Mutating a nanobody against a ribbon-helix-helix protein

The target was a ribbon-helix-helix domain-containing protein from Alphaproteobacteria.

Target sequence: MQDVPSHKAASPTPASIIKHSVTIAGHATSISLESAFWDALKEIAEARTLSVAALIAEIDAARVESSPSRKNLSSAIRVYILRTVRK

Starting nanobody, numbered sequentially along the chain: QVQLQESGGGLVQAGGSLRLSCAASGNLGGLNFMGWYRQAPGKEREFVASISSGGIPRYADSVKGRFTISRDNAKNTVYLQMNSLKPEDTAVYYCAVIDDDPGRPNSVKTYWGQGTQVTVSS

Predicted starting complex, target first:
């Protein structure tokens, strides 16, 4: 439901799904993640001196494009974040 | 338009060491990442190690403590020192560079090397 956004935009809750587009090697990819995961991704990218787009591309590069088991990029990102914060 | 030149692969006995190098030439536009991925026969390509322009390394759990990544920013060259090699490390190793695409928000360009074979015998 995005028919009518409010006149004063509310801060998203941590579980709110936010969709962003990134372009990797000339291919636009749409990524939907909870706001909490976007915040974590930004933090990790900053700590590693990477743009968020470059960090996503690093994660995407570990997924072989021709593989029949290639899965949703959003899931790969969530797993990466979970493994990174548990360290 | 970045070109990558990999070197340092070969055949080595278990417990041995190899050092891979990857030199990037051409115009790197922005924030960049240099790293290594590997692919063994019959397996999917997997992340090995990476290092950001700020020198922050990241390692796959399977290589942590045995492999060391470093970069020489003056030469745009990334190195992977591989110690205590195991037969399980046998793979084609690929250098990767990820660079921001200037003038295109939320866009990066990815460059891959040709791959270099690493074979670890028992």
């Amino acid at each position: 439901m995005q028919d009518v956004p409010s006149h004063k935009a509310a801060s998203p809750t941590p579980a709110s799904i936010i969709k962003h587009s990134v372009t990797i090697a000339g291919h636009a990819t749409s990524i939907s993640l909870e706001s909490a995961f976007w915040d974590a991704l930004k933090e990790i990218a900053e700590a590693r001196t990477l743009s968020v787009a470059a960090l996503i591309a690093e994660i995407d590069a570990a997924r072989v494009e021709s593989s029949p088991s290639r899965k949703n990029l959003s899931s790969a990102i969530r797993v990466y974040i979970l493994r990174t914060v548990r360290k | 338009q970045v070109q990558l030149q990999e070197s340092g692969g070969g055949l080595v006995q278990a417990g041995g060491s190899l050092r891979l190098s990857c030199a990037a030439s051409g115009n790197l536009g922005g924030l960049n990442f240099m790293g290594w991925y590997r692919q063994a026969p019959g397996k999917e390509r997997e992340f090995v190690a990476s290092i950001s322009s700020g020198g922050i390394p990241r390692y796959a759990d399977s290589v942590k403590g045995r492999f060391t990544i470093s970069r020489d920013n003056a030469k745009n060259t990334v190195y992977l020192q591989m110690n205590s090699l195991k037969p399980e490390d046998t793979a084609v190793y690929y250098c990767a560079v990820i660079d921001d695409d200037p003038g295109r928000p939320n866009s990066v360009k990815t460059y891959w090397g040709q791959g270099t074979q690493v074979t670890v015998s028992s």

All structures and binding effects described here were computed, and none was measured in an experiment.

1. The L31D/S52G mutations compromised predicted affinity relative to the starting nanobody, which served as the template. In CDR1, L31 had rested against target T49, L50 and S51, while S52 in CDR2 had hydrogen-bonded to the backbone of target R48. The variant could not be placed reliably, so the loss of nonpolar packing and of the serine hydroxyl were only plausible causes.

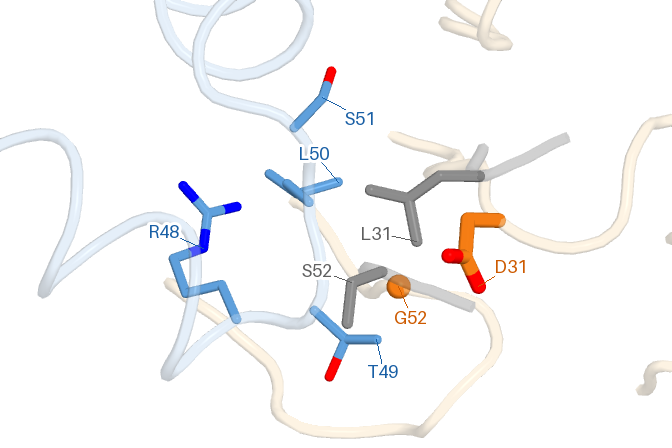
L31D/S52G beside target R48, T49, L50 and S51, with old side chains in gray, new ones in orange and target residues in blue. Only one of the repeated predictions is pictured each time, with dashes for its possible hydrogen bonds; the text goes by what most predictions agree on, which may be fewer bonds.

2. The L31M/S50D variant was predicted to underperform the template by a wide margin. Binder S50, in CDR2, had hydrogen-bonded to target R48 and E58. No dependable structure emerged, but methionine largely preserves leucine's character, so suspicion fell on the aspartate, which target E58 could repel.

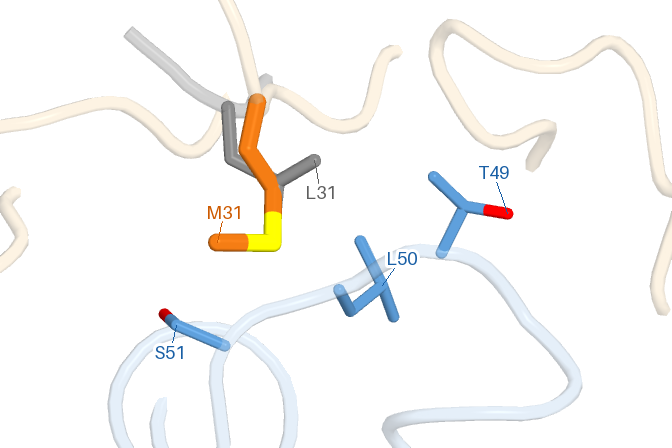
L31M overlaid on the template's pose, near target T49, L50 and S51.

3. With S107P/V108S, the binder's modelled hold loosened sharply. In the template's CDR3, S107 touched target T23, and V108 paired its backbone with target T23 and A25 while nestling against I24, A53 and A54. The new arrangement was uncertain. Proline may have distorted the pairing, and serine would be a poor substitute for valine among nonpolar neighbors.

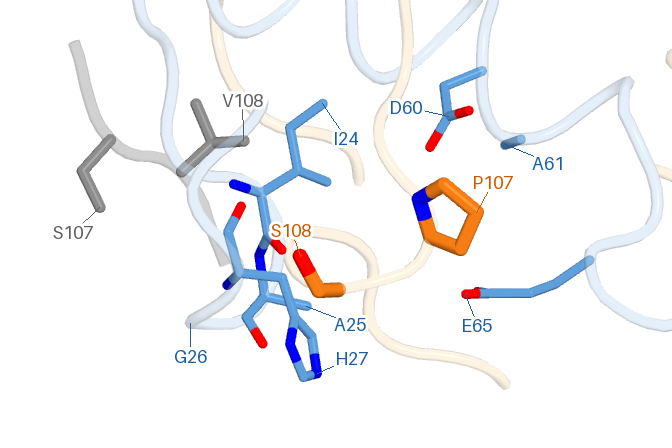
S107P/V108S overlaid on the template's pose, with target residues including I24 and A25.

4. The computed outcome for L31K/S50E, compared with the template, was a large loss. The variant had no trustworthy pose. As in variant 2, an acidic residue replaced the serine that had bonded to target E58, which again suggested charge repulsion, although the lysine's effect was not isolated.

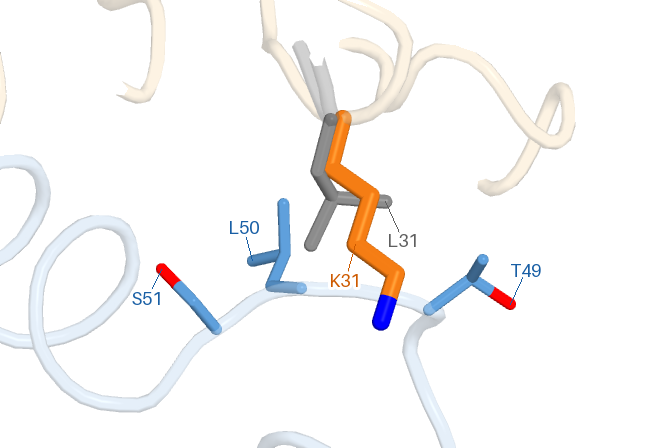
L31K beside target T49, L50 and S51.

5. Upon N32M/N106Y, the complex was predicted to form less readily. N32 in CDR1 had only grazed target L50, whereas N106 in CDR3 had touched target V22 and paired its backbone with T23. A bulky ring may have fitted poorly there, but the binding geometry was too uncertain to tell.

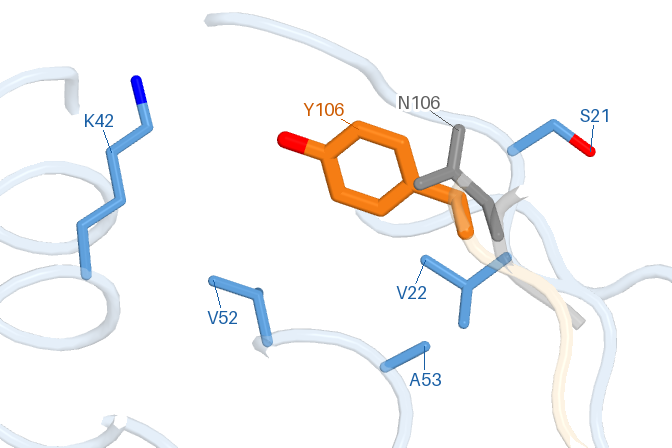
N106Y with target S21, V22, V52 and A53.

6. L31K/T110K seemed to enhance predicted affinity. K31 kept the contacts with target T49 and L50, as lysine's long hydrocarbon stem allows, but gave up S51. In CDR3, K110 brushed target I24 and A25 as threonine had, and just reached D60, perhaps adding a weak attraction. Framework E44 also gained contact with target V64. Neither mutation could be credited alone, and both were carried forward as the new template.

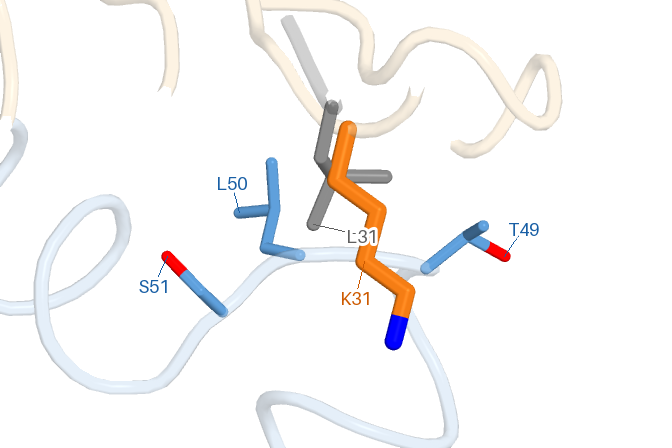
L31K with target T49, L50 and S51.

7. The K31L/N32D mutations severely compromised predicted affinity. They restored the original leucine and put a negative charge at the edge of target L50, leaving no reliable pose. Since the starting nanobody had accommodated leucine, aspartate beside a nonpolar residue was the likelier source of so large a loss.

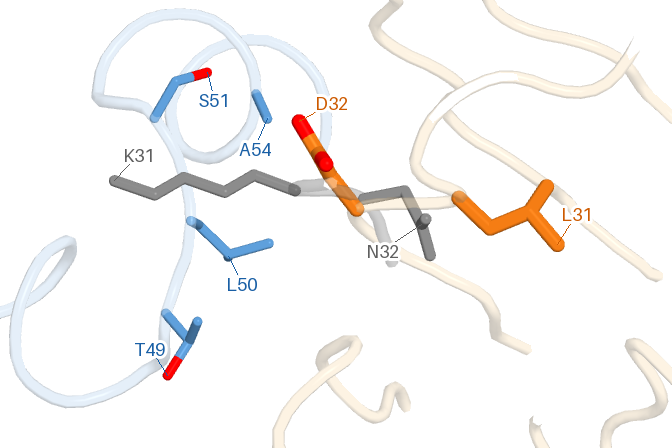
K31L/N32D overlaid on the template's pose, near target T49, L50, S51 and A54.

8. S52H/S107A fell far behind the template in the predictions. H52 retained the hydrogen bond to the target R48 backbone and added packing against that residue, and A107 still touched target T23. Binder S50 lost its bond to target R48, possibly through crowding by the histidine, but these modest shifts did not explain the size of the drop.

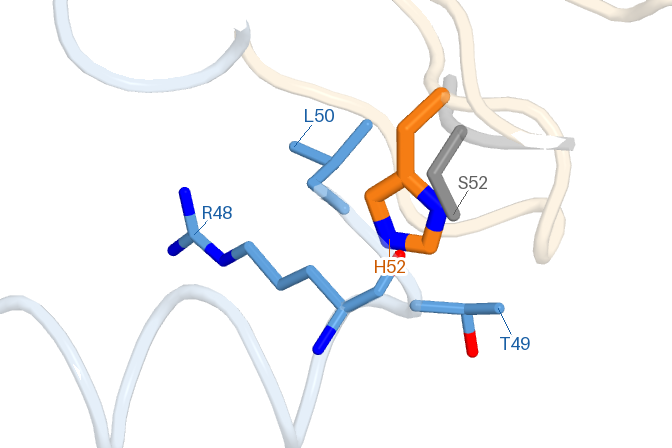
S52H beside target R48, T49 and L50.

9. With F33L/S50P, the modelled hold was essentially unchanged, and the template was retained. L33 in CDR1 touched target L50 as well as E58, which phenylalanine had contacted. P50 lay against target E58 without serine's hydrogen bonds, and framework Y37 lost its bond to that residue's backbone. Those bonds thus looked replaceable, perhaps by packing, which supported charge as the trouble with the earlier acidic mutations at binder position 50.

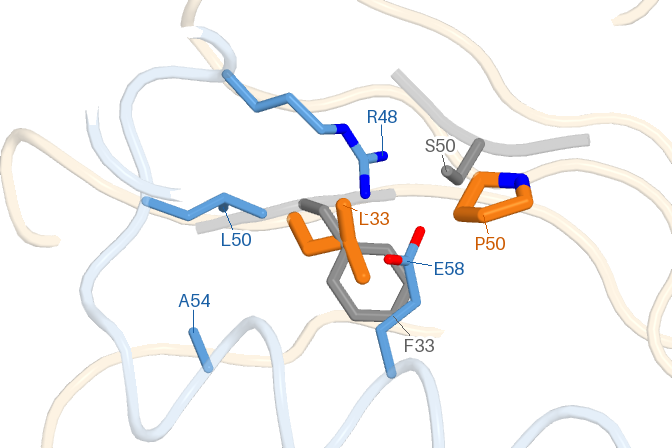
F33L/S50P with target R48, L50, A54 and E58.

10. The predicted outcome for V108W/K110D was a heavy loss against the template. No clear binding mode was found. Tryptophan was probably too large for valine's place against target I24, A53 and A54, while aspartate would turn any attraction to target D60 into repulsion.

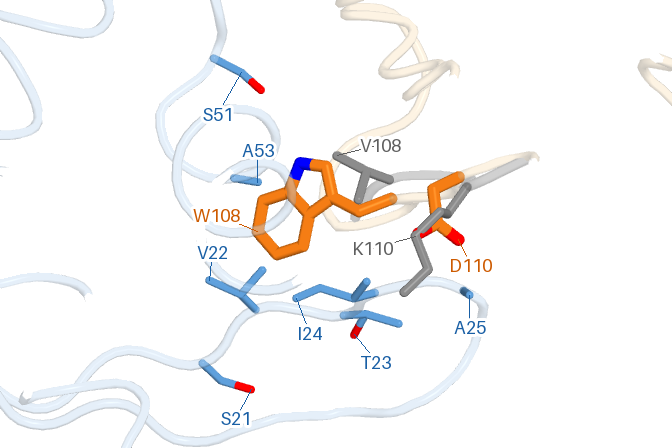
V108W/K110D overlaid on the template's pose, near target T23, I24, A25 and A53.

11. Upon S52G/D100G, the complex was computed to form far less readily. Binder S52 had bonded to the target R48 backbone, and D100 in CDR3 to target S51. Glycine removes these polar side chains and makes loops more flexible, and either effect might explain why the variant lacked a well-defined pose.

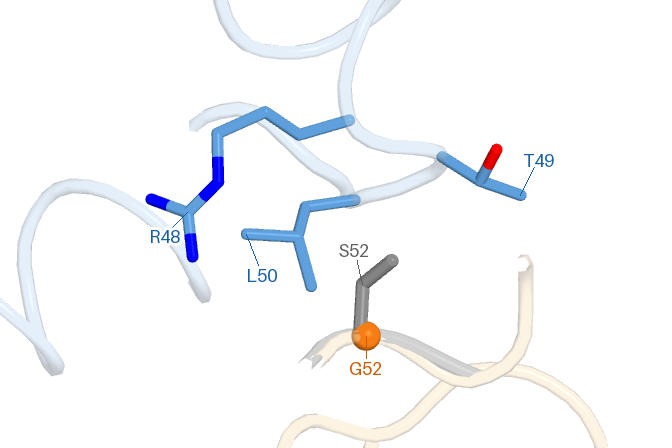
S52G overlaid on the template's pose, near target R48, T49 and L50.

12. S52Q/R58E appeared to diminish predicted affinity greatly. Q52 lost serine's hydrogen bond and only skimmed target R48, T49 and L50. In CDR2, binder R58 had formed a salt bridge with target E58 and leaned on target Y80. Its glutamate replacement lost both and bridged to target K87 instead, apparently without making up the difference.

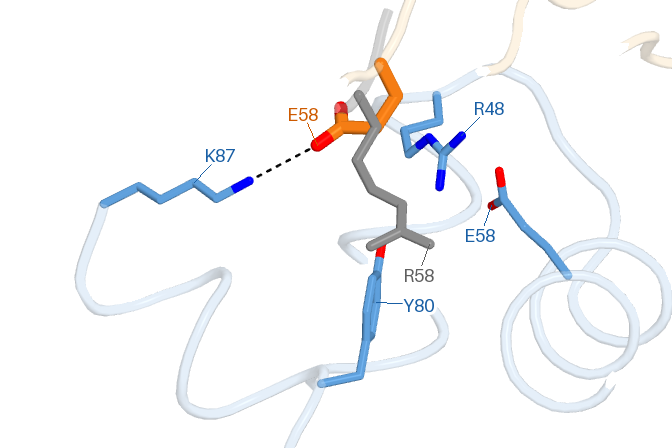
R58E among target R48, E58, Y80 and K87.

13. The F33R/R58F mutations badly compromised expected affinity. Phenylalanine could not preserve the salt bridge from binder position 58 to target E58. An arginine at position 33, which also bordered that glutamate, might in principle have replaced it, but no credible pose emerged to support such an exchange.

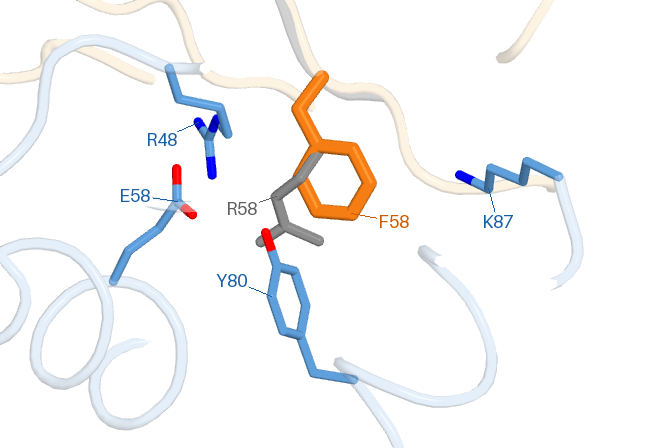
R58F overlaid on the template's pose, among target R48, E58, Y80 and K87.

14. S107I/V108M was computed to underperform the template. I107 still touched target T23, and M108 preserved the backbone pairing, but its side chain left target I24 and reached A57. Although binder K110 gained packing with target A25, I98 lost contact with target A54 and D100 lost its bond to target S51. The longer methionine may have nudged the rest of CDR3 out of place.

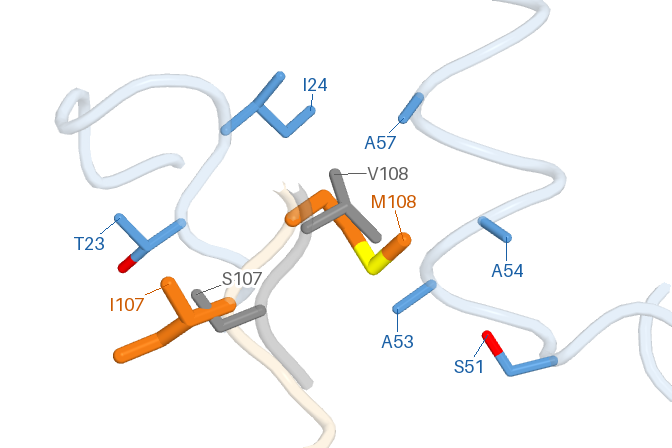
S107I/V108M with target T23, I24, A53, A54 and A57.

15. With R58L/N106G, the predicted hold on the target loosened. L58 touched target E58 but lacked arginine's salt bridge and its contacts with target R48 and Y80. G106 kept the backbone bond to target T23. The visible losses pointed to position 58, though glycine's flexibility could also have contributed.

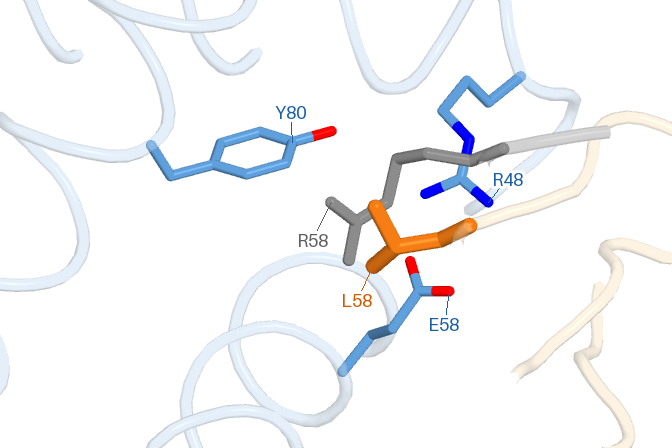
R58L beside target R48, E58 and Y80.

16. For S52D/Y59N, the modelled outcome relative to the template was a loss. D52 traded serine's bond to the target R48 backbone for a salt bridge with its side chain, while position 59 in CDR2 made no lasting contact in either form. Binder S50 lost its bond to R48, R58 its packing there, and Y37 its bond to target E58. The new charge pair may have disturbed more than it added.

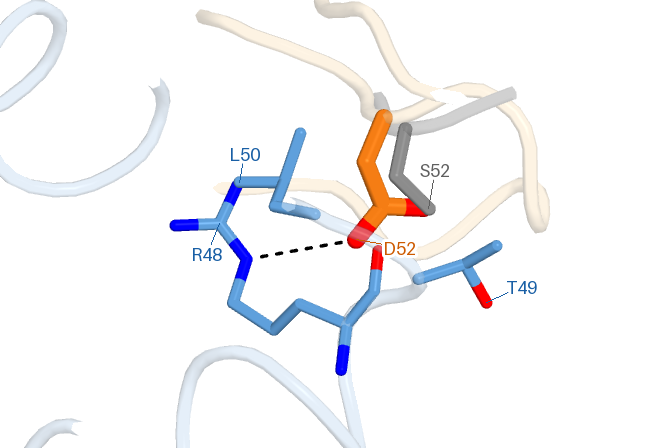
S52D beside target R48, T49 and L50.

17. Upon I98Y/N106M, the complex was predicted to form more readily. M106 kept the backbone bond to target T23 and added contacts with V22 and V52, a nonpolar patch suited to a flexible, hydrophobic side chain. Y98 in CDR3 retained target A57 but released A54, while binder F33 gained both and S52 settled against target R48. This packing apparently outweighed the framework's lost contacts, from Y37 to target E58 and A62 and from E44 to target V64. The mutations were not tested separately, and both entered the template.

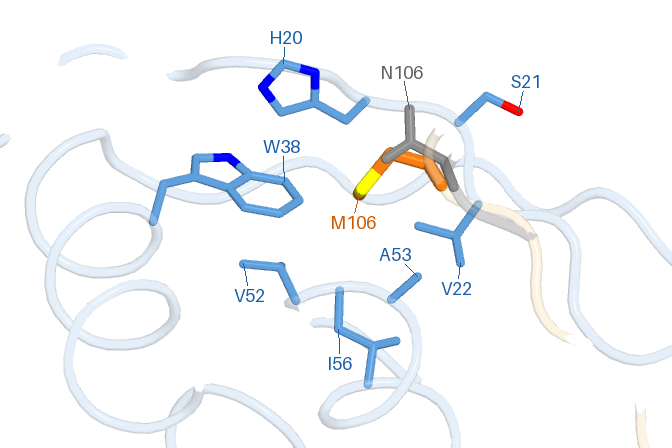
N106M with target residues including V22, W38, V52 and A53.

18. F33W/V108T seemed to diminish computed affinity steeply. F33 now lay against target L50, A54, A57 and E58, where tryptophan may have been too large. Threonine resembles valine in shape but would bring a hydroxyl toward target A53 and A54. Without a reliable pose, neither explanation could be confirmed.

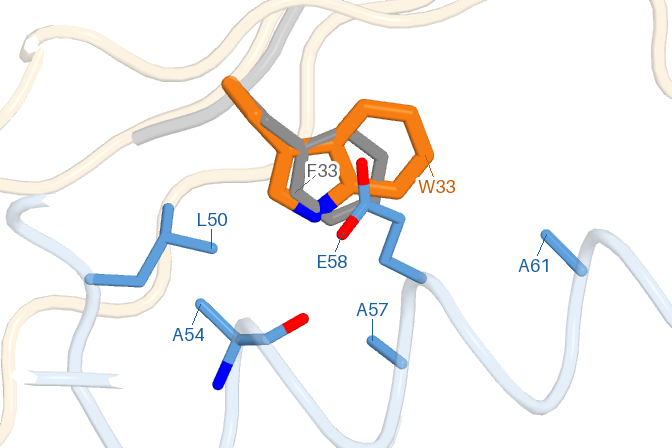
F33W overlaid on the template's pose, near target L50, A54, A57 and E58.

19. The G29S/I56G mutations left predicted affinity about the same, and were not carried forward. Position 29 in CDR1 had no persistent contact before or after. In CDR2, G56 lost isoleucine's packing against target R48 but still bonded to it through the backbone. Binder G54 gained a backbone bond to R48, perhaps compensating, and S53 exchanged its hydrogen bond to target T49 for packing.

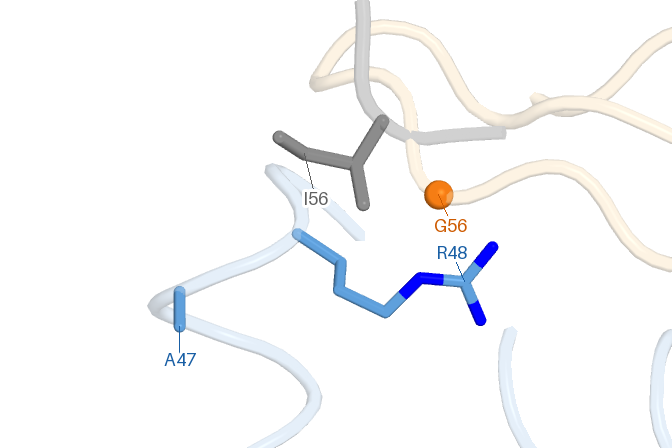
I56G beside target A47 and R48.

The best design was variant 17, which carried L31K/I98Y/N106M/T110K. It was predicted to bind far better than the starting nanobody, and its interface was modelled with moderate confidence.

Final sequence: QVQLQESGGGLVQAGGSLRLSCAASGNLGGKNFMGWYRQAPGKEREFVASISSGGIPRYADSVKGRFTISRDNAKNTVYLQMNSLKPEDTAVYYCAVYDDDPGRPMSVKKYWGQGTQVTVSS

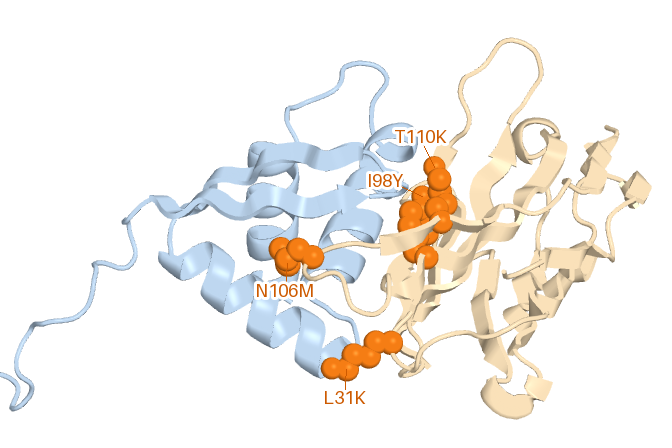
The whole final complex, with the target in pale blue, the binder in pale orange and the side chains that differ from the start as orange spheres.

The predictions favored a CDR3 that paired its backbone with target T23 and A25, set a compact, nonpolar V108 against target A53 and A54, and offered D100 to target S51. Gains came in pairs: a flexible, hydrophobic M106 at target V22 and V52 together with Y98 at target A57, and lysines at binder positions 31 and 110. Elsewhere, the favored binder had a medium-sized hydrophobic residue at 33, a small hydrogen-bonding serine at 52 for the target R48 backbone, and arginine at 58 beside target E58 and Y80. Positions 50 and 56 tolerated proline and glycine, respectively, in the combinations tried.

Because every variant carried two mutations, the features to avoid remained inferences. The predictions disfavored designs with acidic residues at binder positions 32 or 50, tryptophan or arginine at 33, or any of the tested replacements for S52, R58 and V108, even when a new salt bridge formed.